The starting design is an 85-residue minibinder set against a helix and the following loop of SdhE, an FAD assembly factor from Stappiaceae.

Target: MTAENPNTAVEGPLDPRRKRILFRSTHRGIREMDILLGGFIRQHVASLEDDELDEVEAMLDIPDQELYAWMTGRTQVPAKWDTALFRRILEFRKQQVAG

Starting binder: PPEPPIDEEEFERAKERFKKMSKAERRRALDEAAERARRAGNRRGEERARREKRDLIEWEEEFGLPIDDKPEENFRRIFRAIYLQ

The predicted pose of the binder on its target:
């Protein structure tokens, strides 16, 4: 009858906004960033809340050199970016290195 | 050396024209940019244009996303590939 599913995920795993974030996260052109940020986004983008998606979109506008320096600990992350989501990304990186 | 700054007014007009092209026209524009760079001996410019074409096709075909949703920075890279080599 009806194909409408108001309380279930849309057919296919990702909506266009999340697809866009995934594309941007995996097409930065720097291998290390594609592995770190792209890996986290590939695993988690479907479950991020709207505010977290806003944070990721803003994060994607940060120059790779700067973001990578924060993620590797070469420079301290600015207070503005020291969020729960950013800490989850850092923890994801630690798991990649330990594994 | 740093890339020359983009004239924002020219960029906005070029972006809107690019969005109104057909898929084939957009891909041809990037092919033509790659060929101009190749003929000028500009290997980096040629690879930039070919990379932007591959990324455009992936966006439209594999991700199935509309051109109007493409990130602003992607349009800036396309603009540089076509007009600022």
């Amino acid at each position: 009858m009806t194909a409408e599913n108001p309380n279930t995920a849309v057919e296919g795993p990702l909506d266009p906004r999340r697809k866009r974030i995934l594309f941007r996260s995996t097409h930065r052109g720097i291998r290390e960033m594609d592995i770190l940020l792209g890996g986290f986004i590939r695993q988690h983008v479907a479950s991020l809340e709207d505010d977290e998606l806003d944070e990721v979109e803003a994060m994607l506008d940060i120059p790779d050199q700067e973001l990578y320096a924060w993620m590797t600990g070469r420079t301290q992350v600015p207070a503005k970016w020291d969020t729960a989501l950013f800490r989850r990304i850092l923890e994801f990186r630690k798991q990649q290195v330990a594994g | 050396p740093p890339e020359p700054p983009i004239d924002e007014e020219e960029f906005e007009r070029a972006k809107e024209r690019f969005k109104k092209m057909s898929k084939a026209e957009r891909r041809r524009a990037l092919d033509e940019a790659a060929e101009r760079a190749r003929r000028a001996g500009n290997r980096r410019g040629e690879e930039r244009a070919r990379r932007e074409k591959r990324d455009l096709i992936e966006w439209e075909e594999e991700f199935g996303l509309p051109i109007d949703d493409k990130p602003e920075e992607n349009f800036r890279r396309i603009f540089r590939a076509i007009y600022l080599q």

All structures and binding outcomes here are computer predictions, not measurements.

From the binder's third helix, Trp59 lies against target Arg20 and Phe23, Phe63 against Lys19, Leu22 and Phe23, and Asp55 against His27. Glu58 touches Phe23 and hydrogen-bonds to His27. In the next binder loop, Leu65 covers target Pro16 and Lys19, Asp69 makes a backbone hydrogen bond to Arg20, and Pro71 meets Arg24. Each design is compared with the incumbent, the best so far.

## Design 1

Problem: What does Phe63→Tyr do to the starting binder?

Solution: It is predicted to weaken binding. The binder adopts a different pose, with Tyr63 against target Arg20 and Phe23, giving up Leu22 and both the packing and the backbone hydrogen bond at Lys19. The added hydroxyl may be hard to accommodate in this setting.

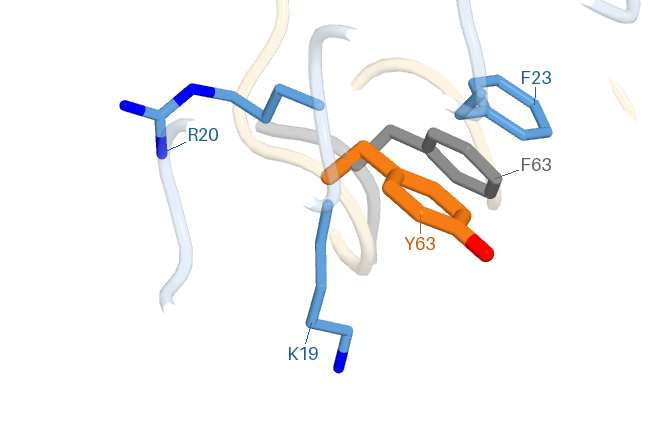
Phe63→Tyr near target Lys19, Arg20 and Phe23, with the old binder laid onto the new pose (old side chain gray, new orange, target blue). Only one of the repeated predictions is pictured each time, with dashes for its possible hydrogen bonds; the description keeps to bonds found in a majority of the models.

## Design 2

Problem: How does Phe63→Gln fare?

Solution: It scores far below the incumbent, and the model cannot place the binder reliably. A flexible, polar amide is probably a poor substitute for a ring against target Leu22 and Phe23.

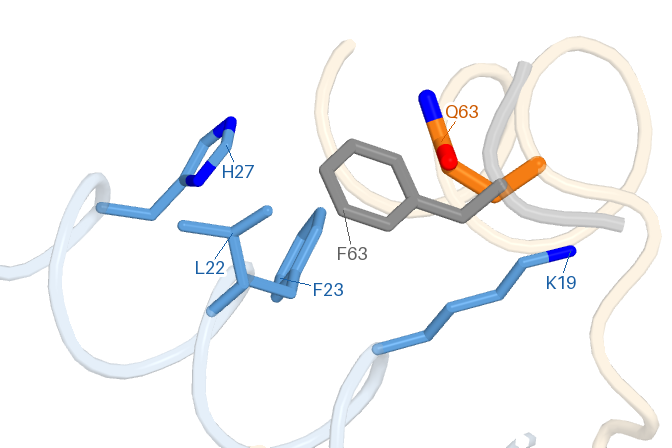
Phe63→Gln overlaid on the earlier pose, with target Lys19, Leu22, Phe23 and His27.

## Design 3

Problem: What follows from Leu65→Val in the binder's loop?

Solution: Predicted binding weakens sharply, and no dependable pose emerges. Valine is still hydrophobic, but it is shorter and branches near the backbone, so it may not reach target Pro16 and Lys19 as leucine does.

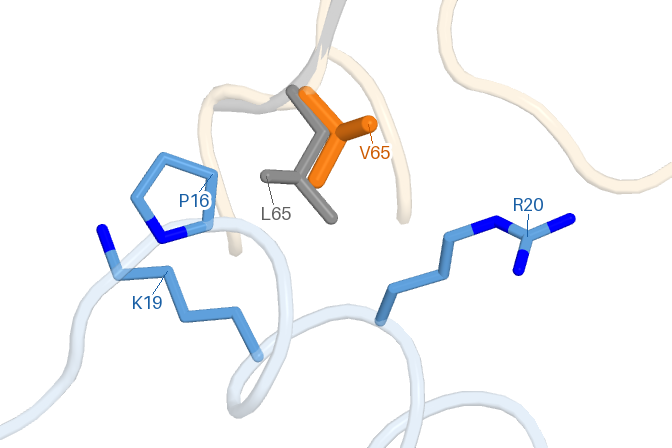
Leu65→Val overlaid on the earlier pose, with target Pro16, Lys19 and Arg20.

## Design 4

Problem: What is the effect of Asn74→His in the binder's fourth helix?

Solution: This design outperforms the start in silico and becomes the incumbent. Asn74 only grazes target Phe23, whereas His74 rests against it, and binder Arg77 gains a hydrogen bond to the backbone of target His27. The imidazole plausibly offers Phe23 a broader face while remaining polar.

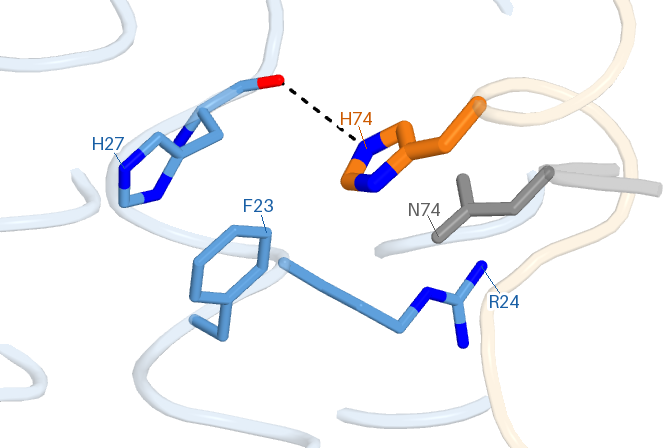
Asn74→His with target Phe23, Arg24 and His27.

## Design 5

Problem: How does Asp55→Glu compare in the third helix?

Solution: It scores below the incumbent. Both acids lie against target His27, so the contacts do not explain the drop.

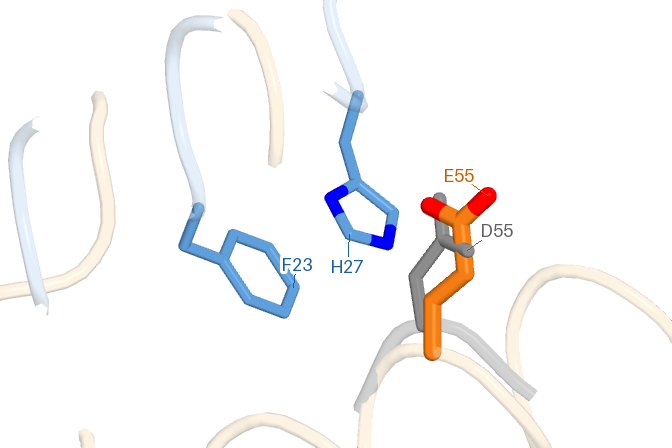
Asp55→Glu with target Phe23 and His27.

## Design 6

Problem: What happens with Leu65→Phe + Glu73→Met?

Solution: The pair underperforms badly in silico, leaving the binder's position uncertain. In the incumbent, Leu65 fits against target Pro16, Lys19 and Arg20, and Glu73 forms a salt bridge with Arg24. Phenylalanine may crowd the first site and methionine cannot supply the charge at the second, but their shares of the loss are unknown.

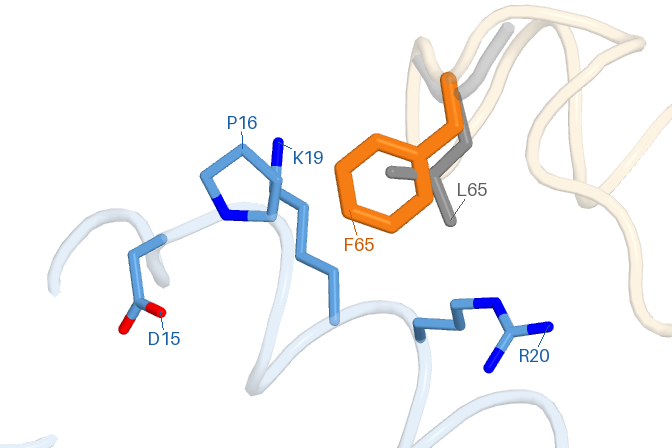
Leu65→Phe overlaid on the earlier pose, with target Asp15, Pro16, Lys19 and Arg20.

## Design 7

Problem: What does Asp55→Trp do?

Solution: It is predicted to strengthen binding and is carried forward with His74. Trp55 keeps the contact with target His27 and extends to Gly29. Elsewhere, binder Pro71 picks up target Arg20, while binder Glu58 leaves Phe23. Since glutamate scores lower here, the indole's broad, flat surface probably matters more than extra length.

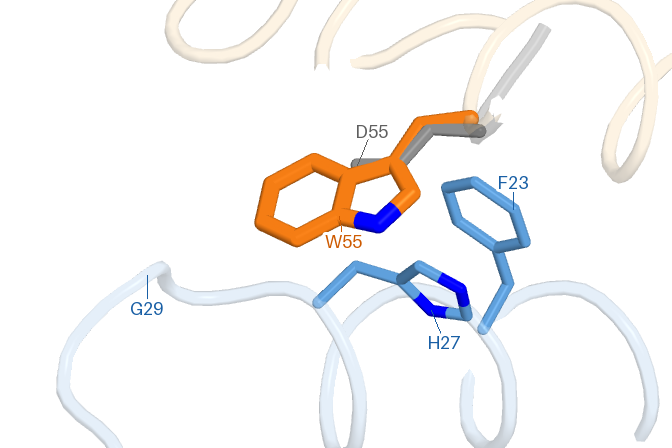
Asp55→Trp with target Phe23, His27 and Gly29.

## Design 8

Problem: With Trp55 and His74 in place, how does Phe63→Tyr fare?

Solution: It falls far below the incumbent. No trustworthy pose remains to show whether tyrosine keeps phenylalanine's contacts with target Lys19, Leu22 and Phe23. The two earlier gains are not enough to accommodate the hydroxyl.

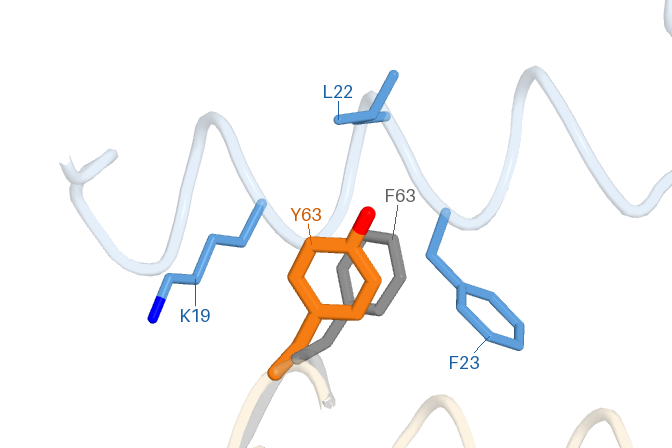
Phe63→Tyr overlaid on the earlier pose, with target Lys19, Leu22 and Phe23.

## Design 9

Problem: What comes of reversing a charge with Glu73→Lys?

Solution: Binding is predicted to weaken greatly. Glu73 pairs with target Arg24, although it also sits near the like-charged Asp61. Lys73 touches Asp61 and hydrogen-bonds to the backbone of target Leu60, Asp61 and Ile62, but it loses the salt bridge and approaches the positive Arg28.

At target Arg20, binder Asp69 trades its backbone hydrogen bond for packing and a salt bridge, and binder Pro71 loses contact. The new bonds apparently cannot offset these losses and the likely repulsion.

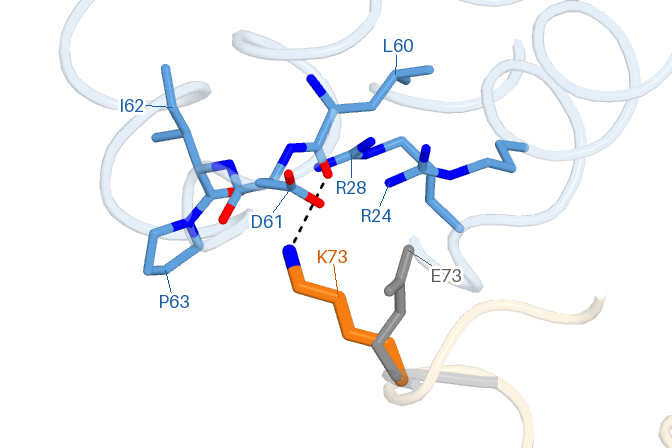
Glu73→Lys with target Arg24, Arg28, Leu60, Asp61, Ile62 and Pro63.

## Design 10

Problem: How does Trp59→Val + Asp69→Tyr compare?

Solution: It scores far lower, with no reliable placement on the target. Valine has little of the surface that Trp59 spreads over target Arg20 and Phe23, and tyrosine may disturb the loop where Asp69 bonds to Arg20. Either or both could be responsible.

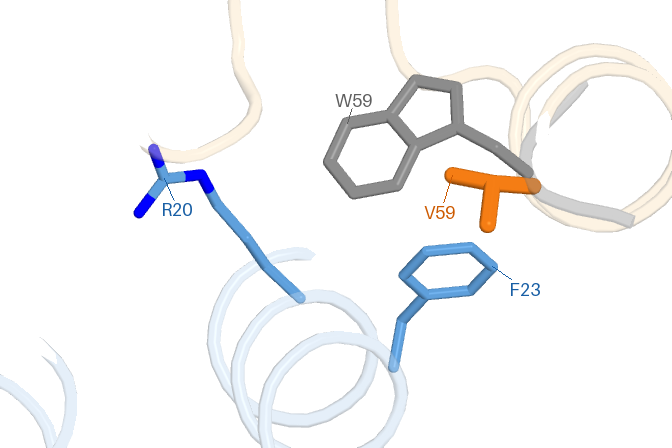
Trp59→Val overlaid on the earlier pose, with target Arg20 and Phe23.

## Design 11

Problem: What does Asp69→Asn do alone?

Solution: It underperforms by a wide margin in silico, and the pose becomes uncertain. Asparagine could in principle keep the backbone hydrogen bond to target Arg20, so that contact alone does not explain the result. Aspartate's charge may matter beside the arginine, or its side chain may shape the loop.

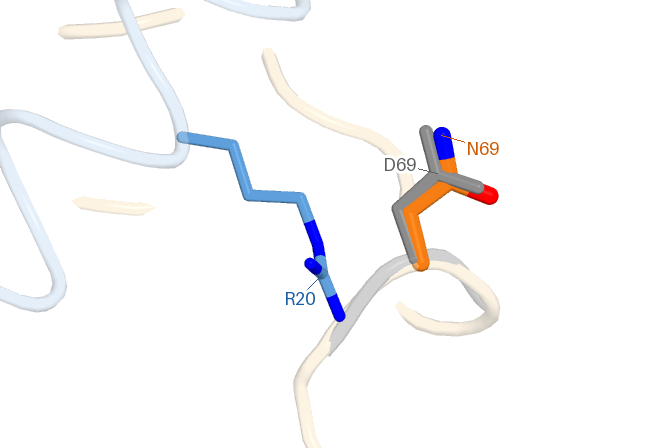
Asp69→Asn overlaid on the earlier pose, with target Arg20.

## Design 12

Problem: What is the effect of Phe63→Val?

Solution: Predicted binding weakens. Val63 retains the backbone hydrogen bond to target Lys19 and touches Phe23, but no longer lies against Lys19 or Leu22. Binder Glu58 regains Phe23, while His74 loses a contact with target Arg24. Valine seems hydrophobic enough to hold the pose but too small to cover the patch.

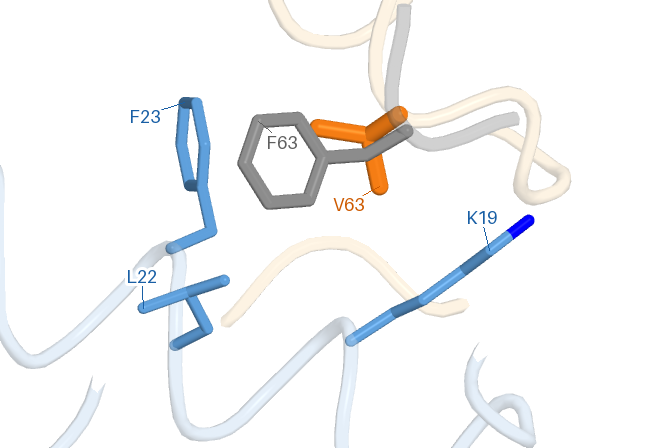
Phe63→Val with target Lys19, Leu22 and Phe23.

## Design 13

Problem: What happens with Phe63→Tyr + Lys70→Leu?

Solution: The pair scores above the incumbent and replaces it. Tyr63 keeps all of phenylalanine's contacts and also reaches target His27. In the binder's loop, Lys70 brushes target Arg20 and Phe23, and Leu70 brushes only Arg20. Binder Pro71 gains Phe23, while His74 loses Arg24.

Design 8 differs only in having Lys70, so leucine is what makes tyrosine acceptable here. Its faint contact does not explain how, though it may settle the loop or relieve repulsion from the target's arginines. Leu70 is not tested without Tyr63.

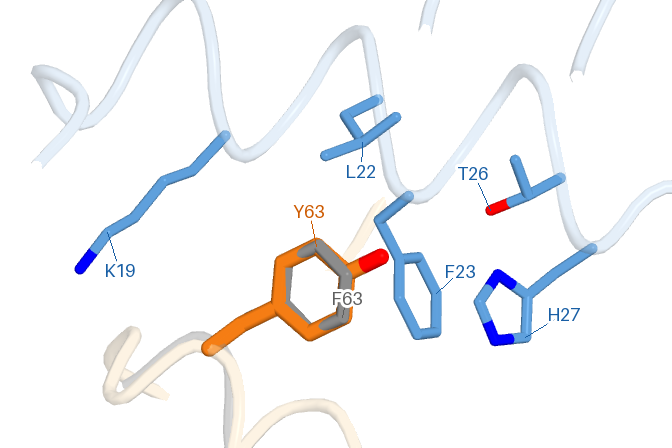
Phe63→Tyr with target Lys19, Leu22, Phe23, Thr26 and His27.

## Design 14

Problem: How does His74→Phe fare on this incumbent?

Solution: It underperforms in silico. Phe74 keeps histidine's contacts with target Phe23 and His27 and adds Arg24. Binder Trp55 gains Phe23, but Pro71 loses it. The contacts give no clear reason for the drop, though a smaller, polar ring may suit this site better.

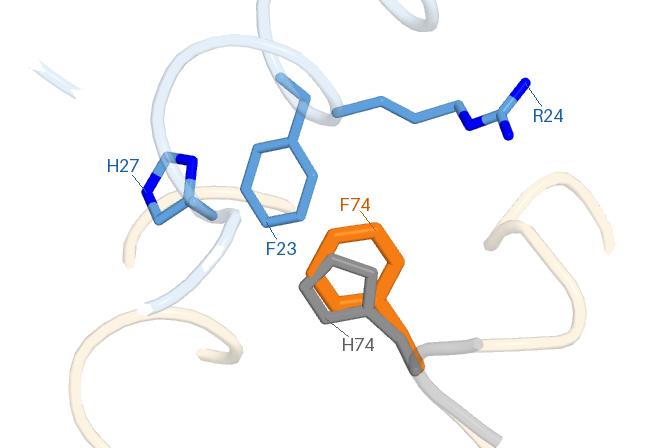
His74→Phe with target Phe23, Arg24 and His27.

## Design 15

Problem: What follows from Tyr63→Phe + His74→Phe?

Solution: This pair is predicted to weaken binding. Phe74, Trp55 and Pro71 behave as in Design 14, while binder position 63 and Glu58 both lose their packing against target His27. Phe74 scores lower on its own, so the cost of removing the hydroxyl is unclear.

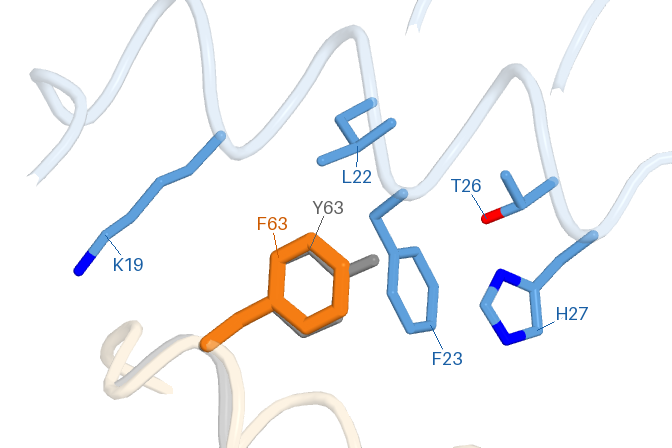
Tyr63→Phe with target Lys19, Leu22, Phe23, Thr26 and His27.

## Design 16

Problem: What does Arg77→Glu do in the fourth helix?

Solution: It scores about level with the incumbent, which keeps Arg77. The arginine's hydrogen bond to the backbone of target His27 disappears, and Glu77 finds no lasting partner on the target. Binder His74 now bonds to that backbone, which may compensate.

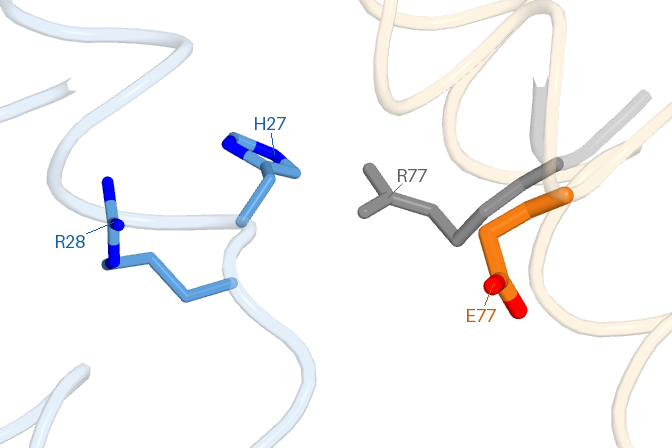
Arg77→Glu with target His27 and Arg28.

## What the target wants

The best overall is Design 13, carrying Asp55→Trp + Phe63→Tyr + Lys70→Leu + Asn74→His. It scores far above the start, with a confidently modelled interface.

Final binder: PPEPPIDEEEFERAKERFKKMSKAERRRALDEAAERARRAGNRRGEERARREKRWLIEWEEEYGLPIDDLPEEHFRRIFRAIYLQ

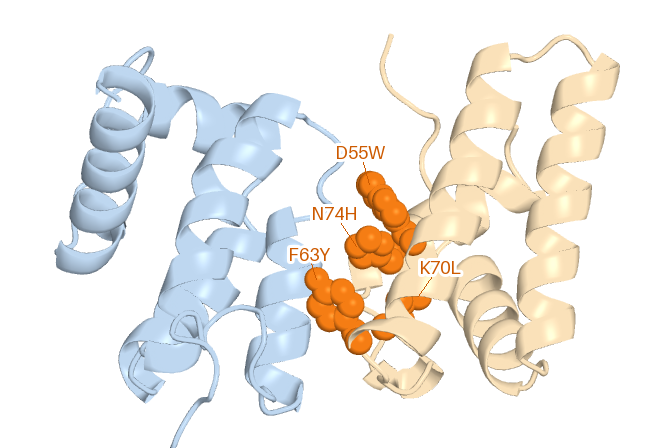
The final complex, with the target pale blue, the binder pale orange and side chains that differ from the start as orange spheres.

The predictions favor a cluster of rings around target Phe23 and His27: tryptophan at binder position 55, histidine rather than asparagine or phenylalanine at 74, and an aromatic at 63 that also covers Lys19 and Leu22. Tyrosine is favored at 63 only alongside Leu70. Binder Trp59 and Pro71 lie against target Arg20 and Phe23, and binder Glu58 hydrogen-bonds to His27, though none is tested alone.

Around that cluster, the predictions favor binder Leu65 against target Pro16, Lys19 and Arg20, along with acids facing the target's arginines: Asp69 at Arg20 and Glu73 at Arg24. Position 77 tolerates either charge tried. They disfavor glutamine or valine at 63, valine at 65, glutamate at 55, asparagine at 69 and lysine at 73. Even modest changes at loop positions 65 and 69 carry a large predicted cost, and extra contacts do not by themselves mean stronger predicted binding.